Substitutions in a minibinder against a surface-adhesin protein E-like domain

This site asks a binder to cover exposed aromatic and aliphatic side chains while satisfying the polar groups and charges of the loops around them. It belongs to a surface-adhesin protein E-like domain-containing protein from Nitrosomonadaceae. All structures and effects on binding are computational predictions, not measurements.

Target sequence: MRKIVLMILLTLVNSNAVAEWTQVGSKNQETDLTLYVDYETIQKKDDNARMWSLVDFETMQEEKTEPFSAKTHHEYECKNEKIKQLFYSLYNESMGGGTMTYSNSDAHEWASVLHKSQDEVLLKIACGKQI

Starting binder, 68 residues: MAKIRLPIDLSEKDLKKAIKRFKRILKVIKKSNQNSSFPKFDPAFINMLKQVLDDLERELRRMLRRRR

The predicted pose of the binder on its target:
Amino acid sequence: MRKIVLMILLTLVNSNAVAEWTQVGSKNQETDLTLYVDYETIQKKDDNARMWSLVDFETMQEEKTEPFSAKTHHEYECKNEKIKQLFYSLYNESMGGGTMTYSNSDAHEWASVLHKSQDEVLLKIACGKQI
Amino acid sequence: MAKIRLPIDLSEKDLKKAIKRFKRILKVIKKSNQNSSFPKFDPAFINMLKQVLDDLERELRRMLRRRR
Repeated sequence: MRKIVLMILLTLVNSNAVAEWTQVGSKNQETDLTLYVDYETIQKKDDNARMWSLVDFETMQEEKTEPFSAKTHHEYECKNEKIKQLFYSLYNESMGGGTMTYSNSDAHEWASVLHKSQDEVLLKIACGKQI
Repeated sequence: MAKIRLPIDLSEKDLKKAIKRFKRILKVIKKSNQNSSFPKFDPAFINMLKQVLDDLERELRRMLRRRR
């Protein structure tokens, strides 16, 4: 009885887990943001790569606010170190959970990836470069 | 092909809370970018958050106008 209930609860939790998200670097202590990538979504073609990433926002205690997360799909030009945002969506729970509350797939221009930026980290991962 | 989805009907209270949250996040991100100890947030990411904030503020104004 107790073991059966525990296995059901563990199965439900595992079924809802975001197993494909891998944390990149440390949590940003000033913003309480954590960056994740999904290595299974990396698609390479010629000099370009595509990859999904996620930013997870922790809530401030004063507000009792809900967790919040953002998924972004990017394309990278690996040699020229450029990035283009293809799509983003916002969720009202952590780790891309809950309901999509906003999305945007407007065309965006290619931009240079800045040194010491989060996009530089993402480009290196998507393009298979040494971090 | 472009798909834009506005926030689902939020209460006035929830809209105000979301607006306050995004304003705080943007303020902290700008402060973090002045500190070279952390990887900088790119302009595209900041602009995405500004777009969401603008949409939330428009929805709040629409809701308040409708109640009047």

In the starting model, the binder's first helix sets Phe22 and Ile25 against target Phe57, Phe68 and Leu90. Its connecting loop runs along target Lys116 to Asp119, and its second helix reaches target Tyr88 and Tyr102. Each mutant is made from, and compared with, the baseline, meaning the best design so far.

(1) The binder with methionine 48 to lysine is a weaker predicted hit than the baseline. In the second helix, methionine rests on target Tyr88, whereas the mutant cannot be placed reliably. A charged amine may be costly to bury here.

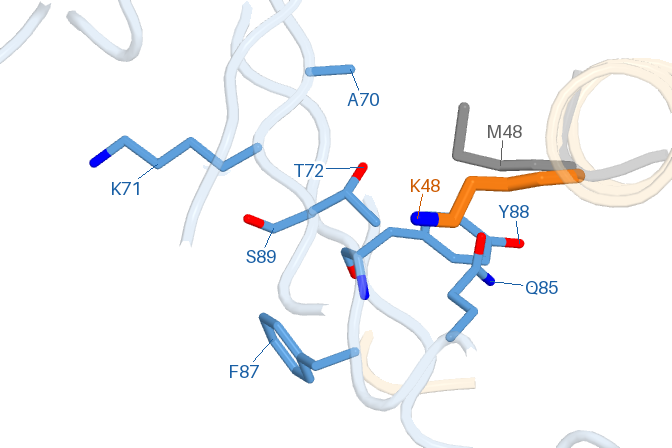
Methionine 48 to lysine, overlaid on the earlier pose near target Gln85 and Tyr88, with the old side chain gray, the new one orange and target residues blue. Dashes in these pictures mark polar contacts in a single prediction; some don't hold up in repeat predictions, and the text doesn't count them.

(2) Aspartate 42 is changed to isoleucine, and predicted binding declines. This loop aspartate hydrogen-bonds to the backbone of target Asp119 despite their like charges. The mutant has no dependable pose, suggesting that the hydrogen bond is worth more than relief from repulsion.

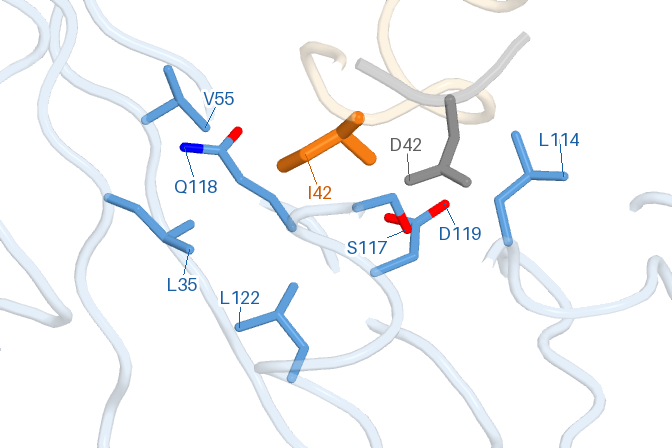
Aspartate 42 to isoleucine, near target Leu114, Ser117 and Asp119.

(3) For the phenylalanine 22 to lysine mutant, modelled binding strength shrinks sharply. The original ring lies against target Phe68 and Leu90, and with lysine the docking becomes uncertain. A flexible, charged chain probably covers this nonpolar patch poorly.

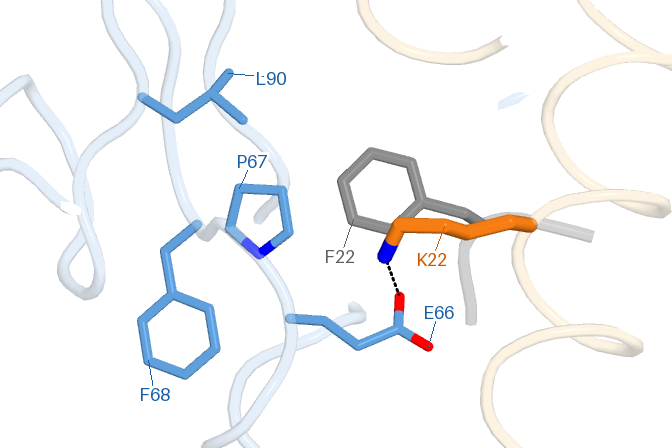
Phenylalanine 22 to lysine, near target Phe68 and Leu90.

(4) For the lysine 3 to asparagine mutant, predicted affinity improves. In the binder's N-terminal segment, lysine grazes target Ser103, Asn104 and Ser105, while asparagine grazes only Ser103. These faint contacts do not explain the gain. Asn3 enters the baseline.

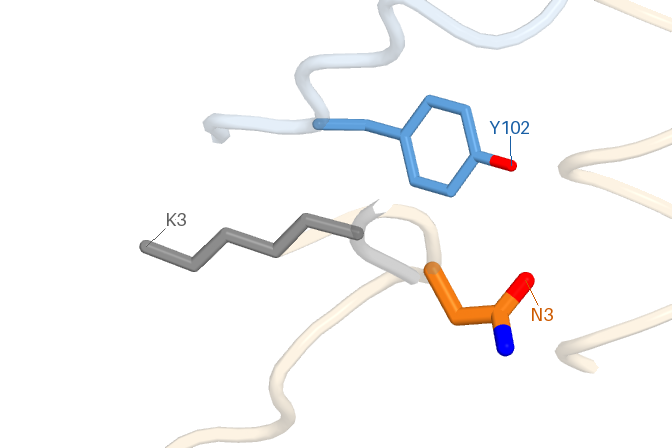
Lysine 3 to asparagine near target Tyr102, with the old binder overlaid on the new pose.

(5) In the phenylalanine 38 to alanine mutant, computed recognition of the target is much poorer. This loop ring contacts target Lys27, Asn28 and Leu33, but alanine scarcely reaches Asn28. Binder Pro39 also loses its backbone hydrogen bond to target Gln118, so the ring may help seat the loop.

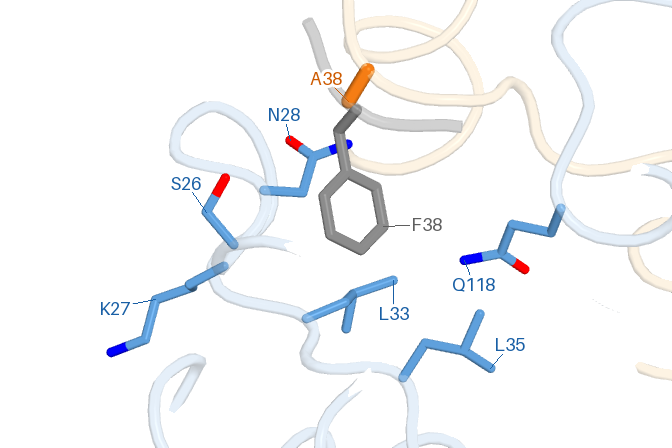
Phenylalanine 38 to alanine, near target Lys27, Asn28 and Leu33.

(6) The binder with arginine 24 to isoleucine is predicted to be weaker than the baseline. From the first helix, arginine hydrogen-bonds to target Gln61 and forms a salt bridge with target Glu66. Isoleucine can do neither and simply rests against target Glu63, while contacts in the connecting loop are also lost.

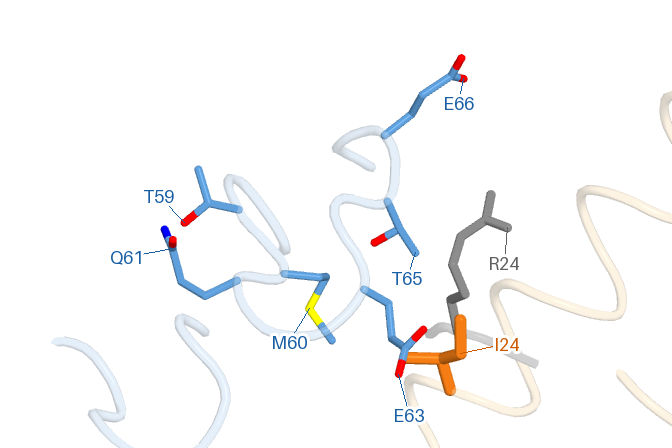
Arginine 24 to isoleucine, near target Gln61, Glu63 and Glu66.

(7) Phenylalanine 38 is changed to histidine, and the computed outcome is a steep decline. The packing on target Lys27, Asn28 and Leu33 gives way to an uncertain pose. Taken with the alanine result, this suggests a need for both bulk and nonpolar character.

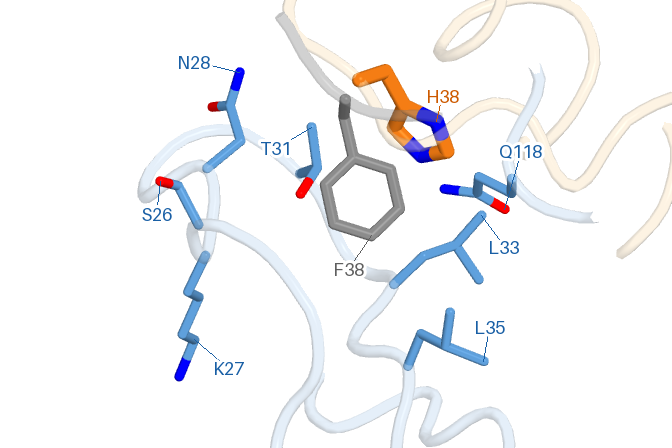
Phenylalanine 38 to histidine, near target Lys27, Asn28 and Leu33.

(8) For the arginine 21 to tyrosine mutant, expected binding strength falls. This first-helix arginine hydrogen-bonds to the backbone of target Pro67 and touches target Asn92. Tyrosine instead meets target Phe68, apparently too little to offset those losses and others in the connecting loop.

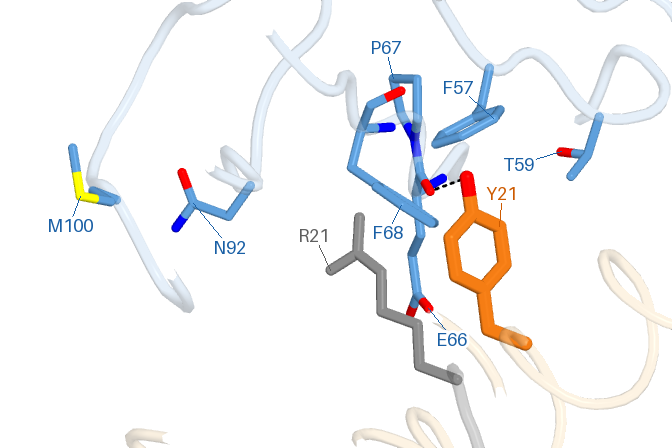
Arginine 21 to tyrosine, near target Pro67, Phe68 and Asn92.

(9) For the proline 39 to glutamate mutant, predicted affinity declines. Glutamate keeps proline's packing partners and adds hydrogen bonds to target Ser26, but the backbone bond to target Gln118 disappears, and binder Phe38 leaves target Leu33. Proline's restraint on the loop may matter more than extra contacts.

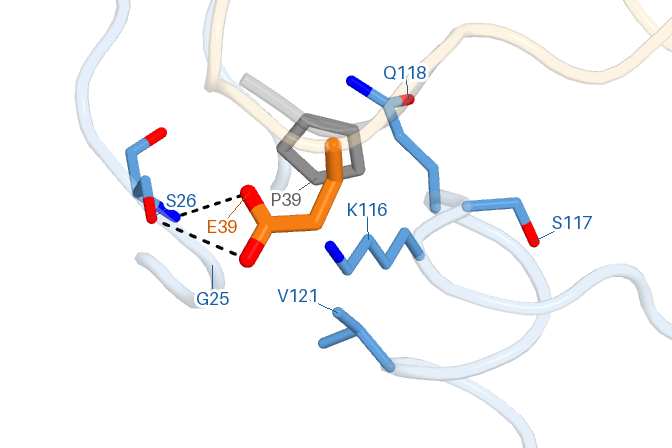
Proline 39 to glutamate, near target Ser26, Ser117 and Gln118.

(10) In the mutant combining serine 32 to glycine with methionine 48 to asparagine, modelled recognition is better. In the first helix, glycine gives up serine's hydrogen bond to target Asn28. Asparagine keeps methionine's contact with target Tyr88, loses target Leu90 and hydrogen-bonds to target Gln85, offering polarity without lysine's charge. The pose shifts, moving binder Ile29 from target Phe57 to Leu33. Neither substitution can be credited alone, and both are carried forward.

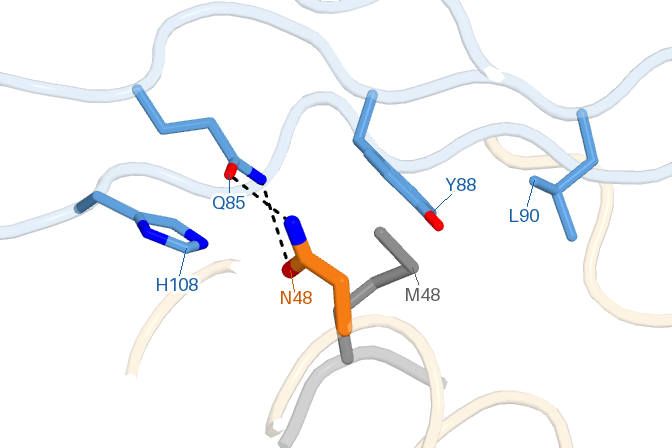
Methionine 48 to asparagine, near target Gln85, Tyr88 and Leu90.

(11) The binder with leucine 6 to phenylalanine is a stronger predicted hit than the baseline. Leucine only brushes target Thr101, whereas phenylalanine pairs with it backbone to backbone and lies against target Tyr102. The ring plausibly holds the N-terminal segment beside this strand. Binder Lys17 also gains a salt bridge to target Glu66, and Phe6 is kept.

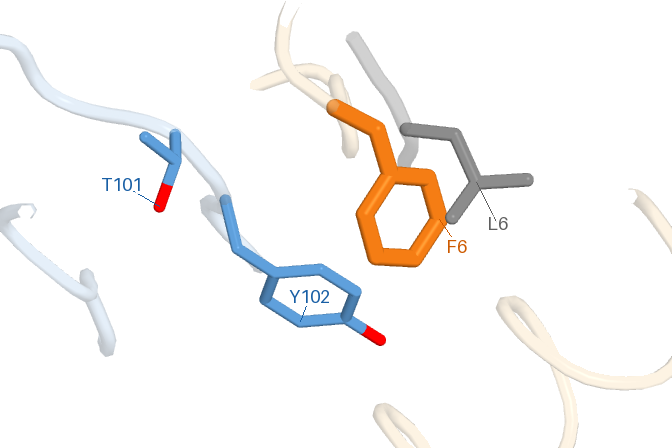
Leucine 6 to phenylalanine, near target Thr101 and Tyr102.

(12) Methionine 1 is changed to serine, and predicted binding improves. Methionine has no stable partner, but serine hydrogen-bonds to target Asp106, and binder Asn3 gains backbone pairing with target Ser105. A better-anchored terminus seems to outweigh the separation of binder Val52 from target Leu90. Ser1 joins the baseline.

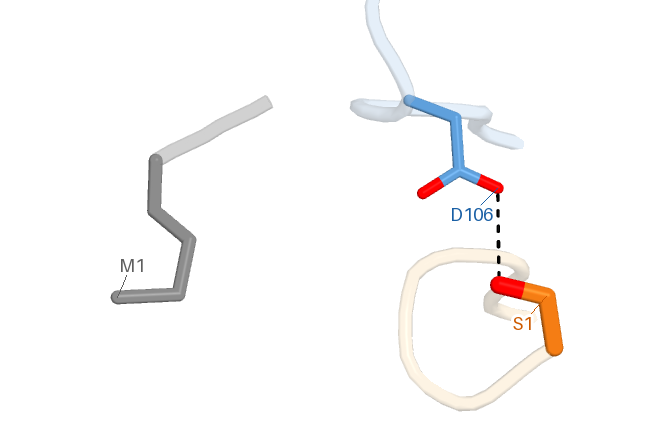
Methionine 1 to serine near target Asp106, with the old binder overlaid on the new pose.

(13) For the valine 28 to arginine mutant, computed binding strength drops greatly. Both side chains reach target Thr31 from the first helix, and arginine adds target Met60. However, binder Ser1 and Asn3 lose their hydrogen bonds to target Asp106 and Ser105, suggesting that the longer, charged chain disturbs how the binder sits.

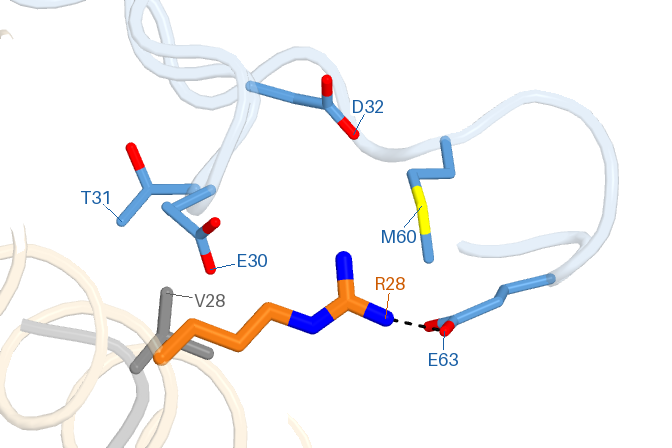
Valine 28 to arginine, near target Thr31 and Met60.

(14) For the alanine 2 to lysine mutant, predicted affinity holds about steady. Alanine makes no lasting contact, and lysine merely skims target Asp106. Binder Ser1 and Asn3 each lose a hydrogen bond, so those particular bonds appear dispensable. The baseline keeps alanine.

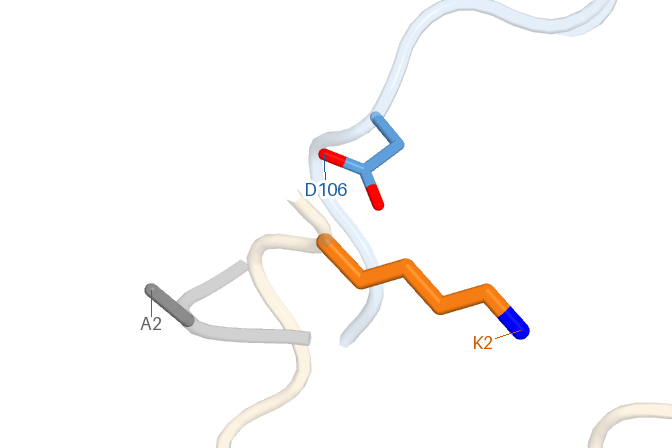
Alanine 2 to lysine near target Asp106, with the old binder overlaid on the new pose.

(15) In the proline 7 to aspartate mutant, expected recognition is far poorer. Proline nestles against target Met100, Thr101 and Tyr102, while the mutant finds no convincing placement. Aspartate probably sacrifices both nonpolar packing and backbone rigidity.

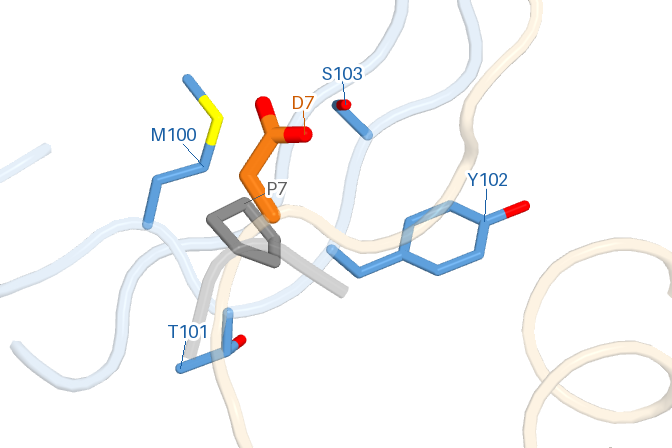
Proline 7 to aspartate, overlaid on the earlier pose near target Met100, Thr101 and Tyr102.

(16) The binder with arginine 24 to isoleucine, now made from the updated baseline, is a far weaker predicted hit. Here arginine only brushes target Met60 and Gln61, and isoleucine only Met60, so local contacts explain little. The cost may lie at the N-terminus, where binder Ser1 and Asn3 lose hydrogen bonds, although binder Arg5 gains a salt bridge to target Asp106.

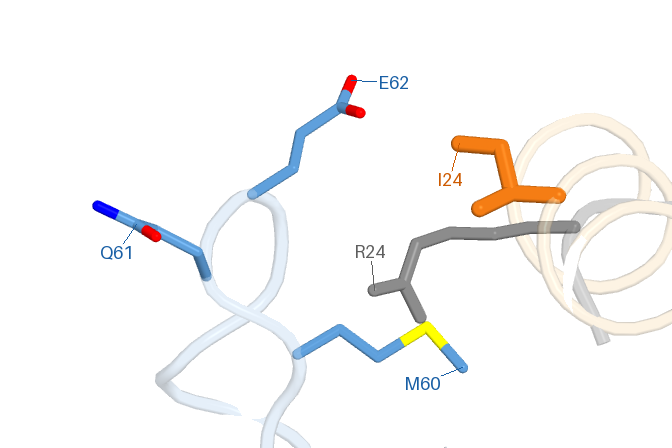
Arginine 24 to isoleucine, near target Met60 and Gln61.

(17) Arginine 21 is changed to lysine and phenylalanine 41 to tyrosine, and modelled binding declines sharply. Lysine exchanges arginine's contact with target Phe68 for a salt bridge to target Glu66. In the loop, tyrosine retains the packing on target Thr31, Leu33 and Gln118 and adds a hydrogen bond to Thr31. Binder Ser1 and Asn3 again lose their bonds, which may outweigh these gains, but neither substitution can be blamed alone.

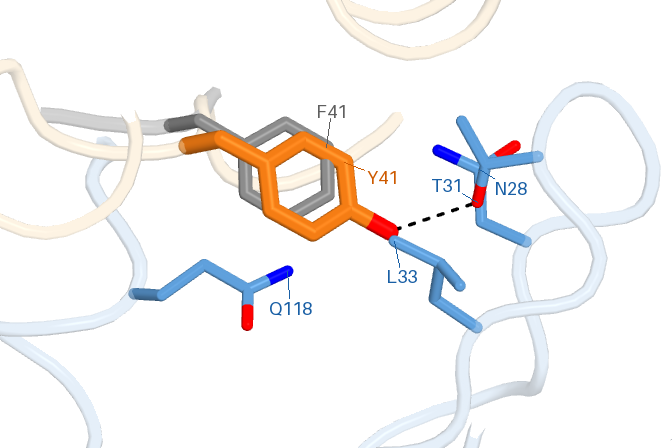
Phenylalanine 41 to tyrosine, near target Thr31, Leu33 and Gln118.

The best design is mutant 12, which carries Ser1, Asn3, Phe6, Gly32 and Asn48. It has a confidently modelled interface and is predicted to bind far better than the starting binder.

Final sequence: SANIRFPIDLSEKDLKKAIKRFKRILKVIKKGNQNSSFPKFDPAFINNLKQVLDDLERELRRMLRRRR

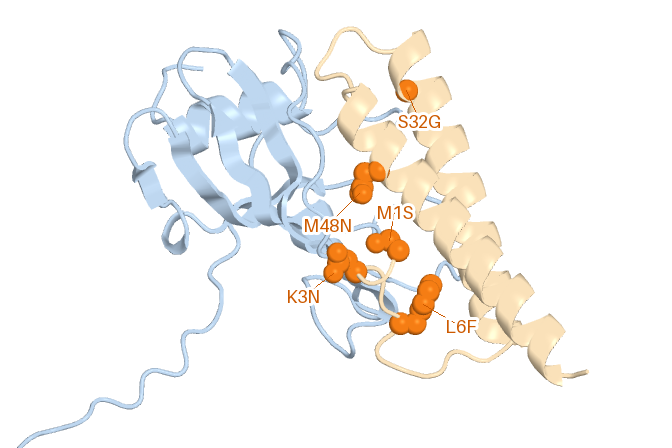
The final complex, with the target pale blue, the binder pale orange and side chains that differ from the start as orange spheres.

Against this target, the predictions favor an N-terminal segment that follows target Thr101 to Asp106, with small polar residues at binder positions 1 and 3, an aromatic ring at 6 and proline at 7. In the first helix, they favor phenylalanine at 22 over target Phe68 and Leu90, and arginine at 21 and 24. In the connecting loop, tested before the pose shifts, they favor a large nonpolar ring at 38, proline at 39 and a hydrogen-bond acceptor at 42. Neutral asparagine at 48 suits target Gln85 and Tyr88, at least alongside glycine at binder position 32.

The predictions disfavor the charged residues tried at binder positions 7, 22, 28, 39 and 48. They also disfavor new local contacts that come at the expense of backbone pairing between binder Asn3 and target Ser105.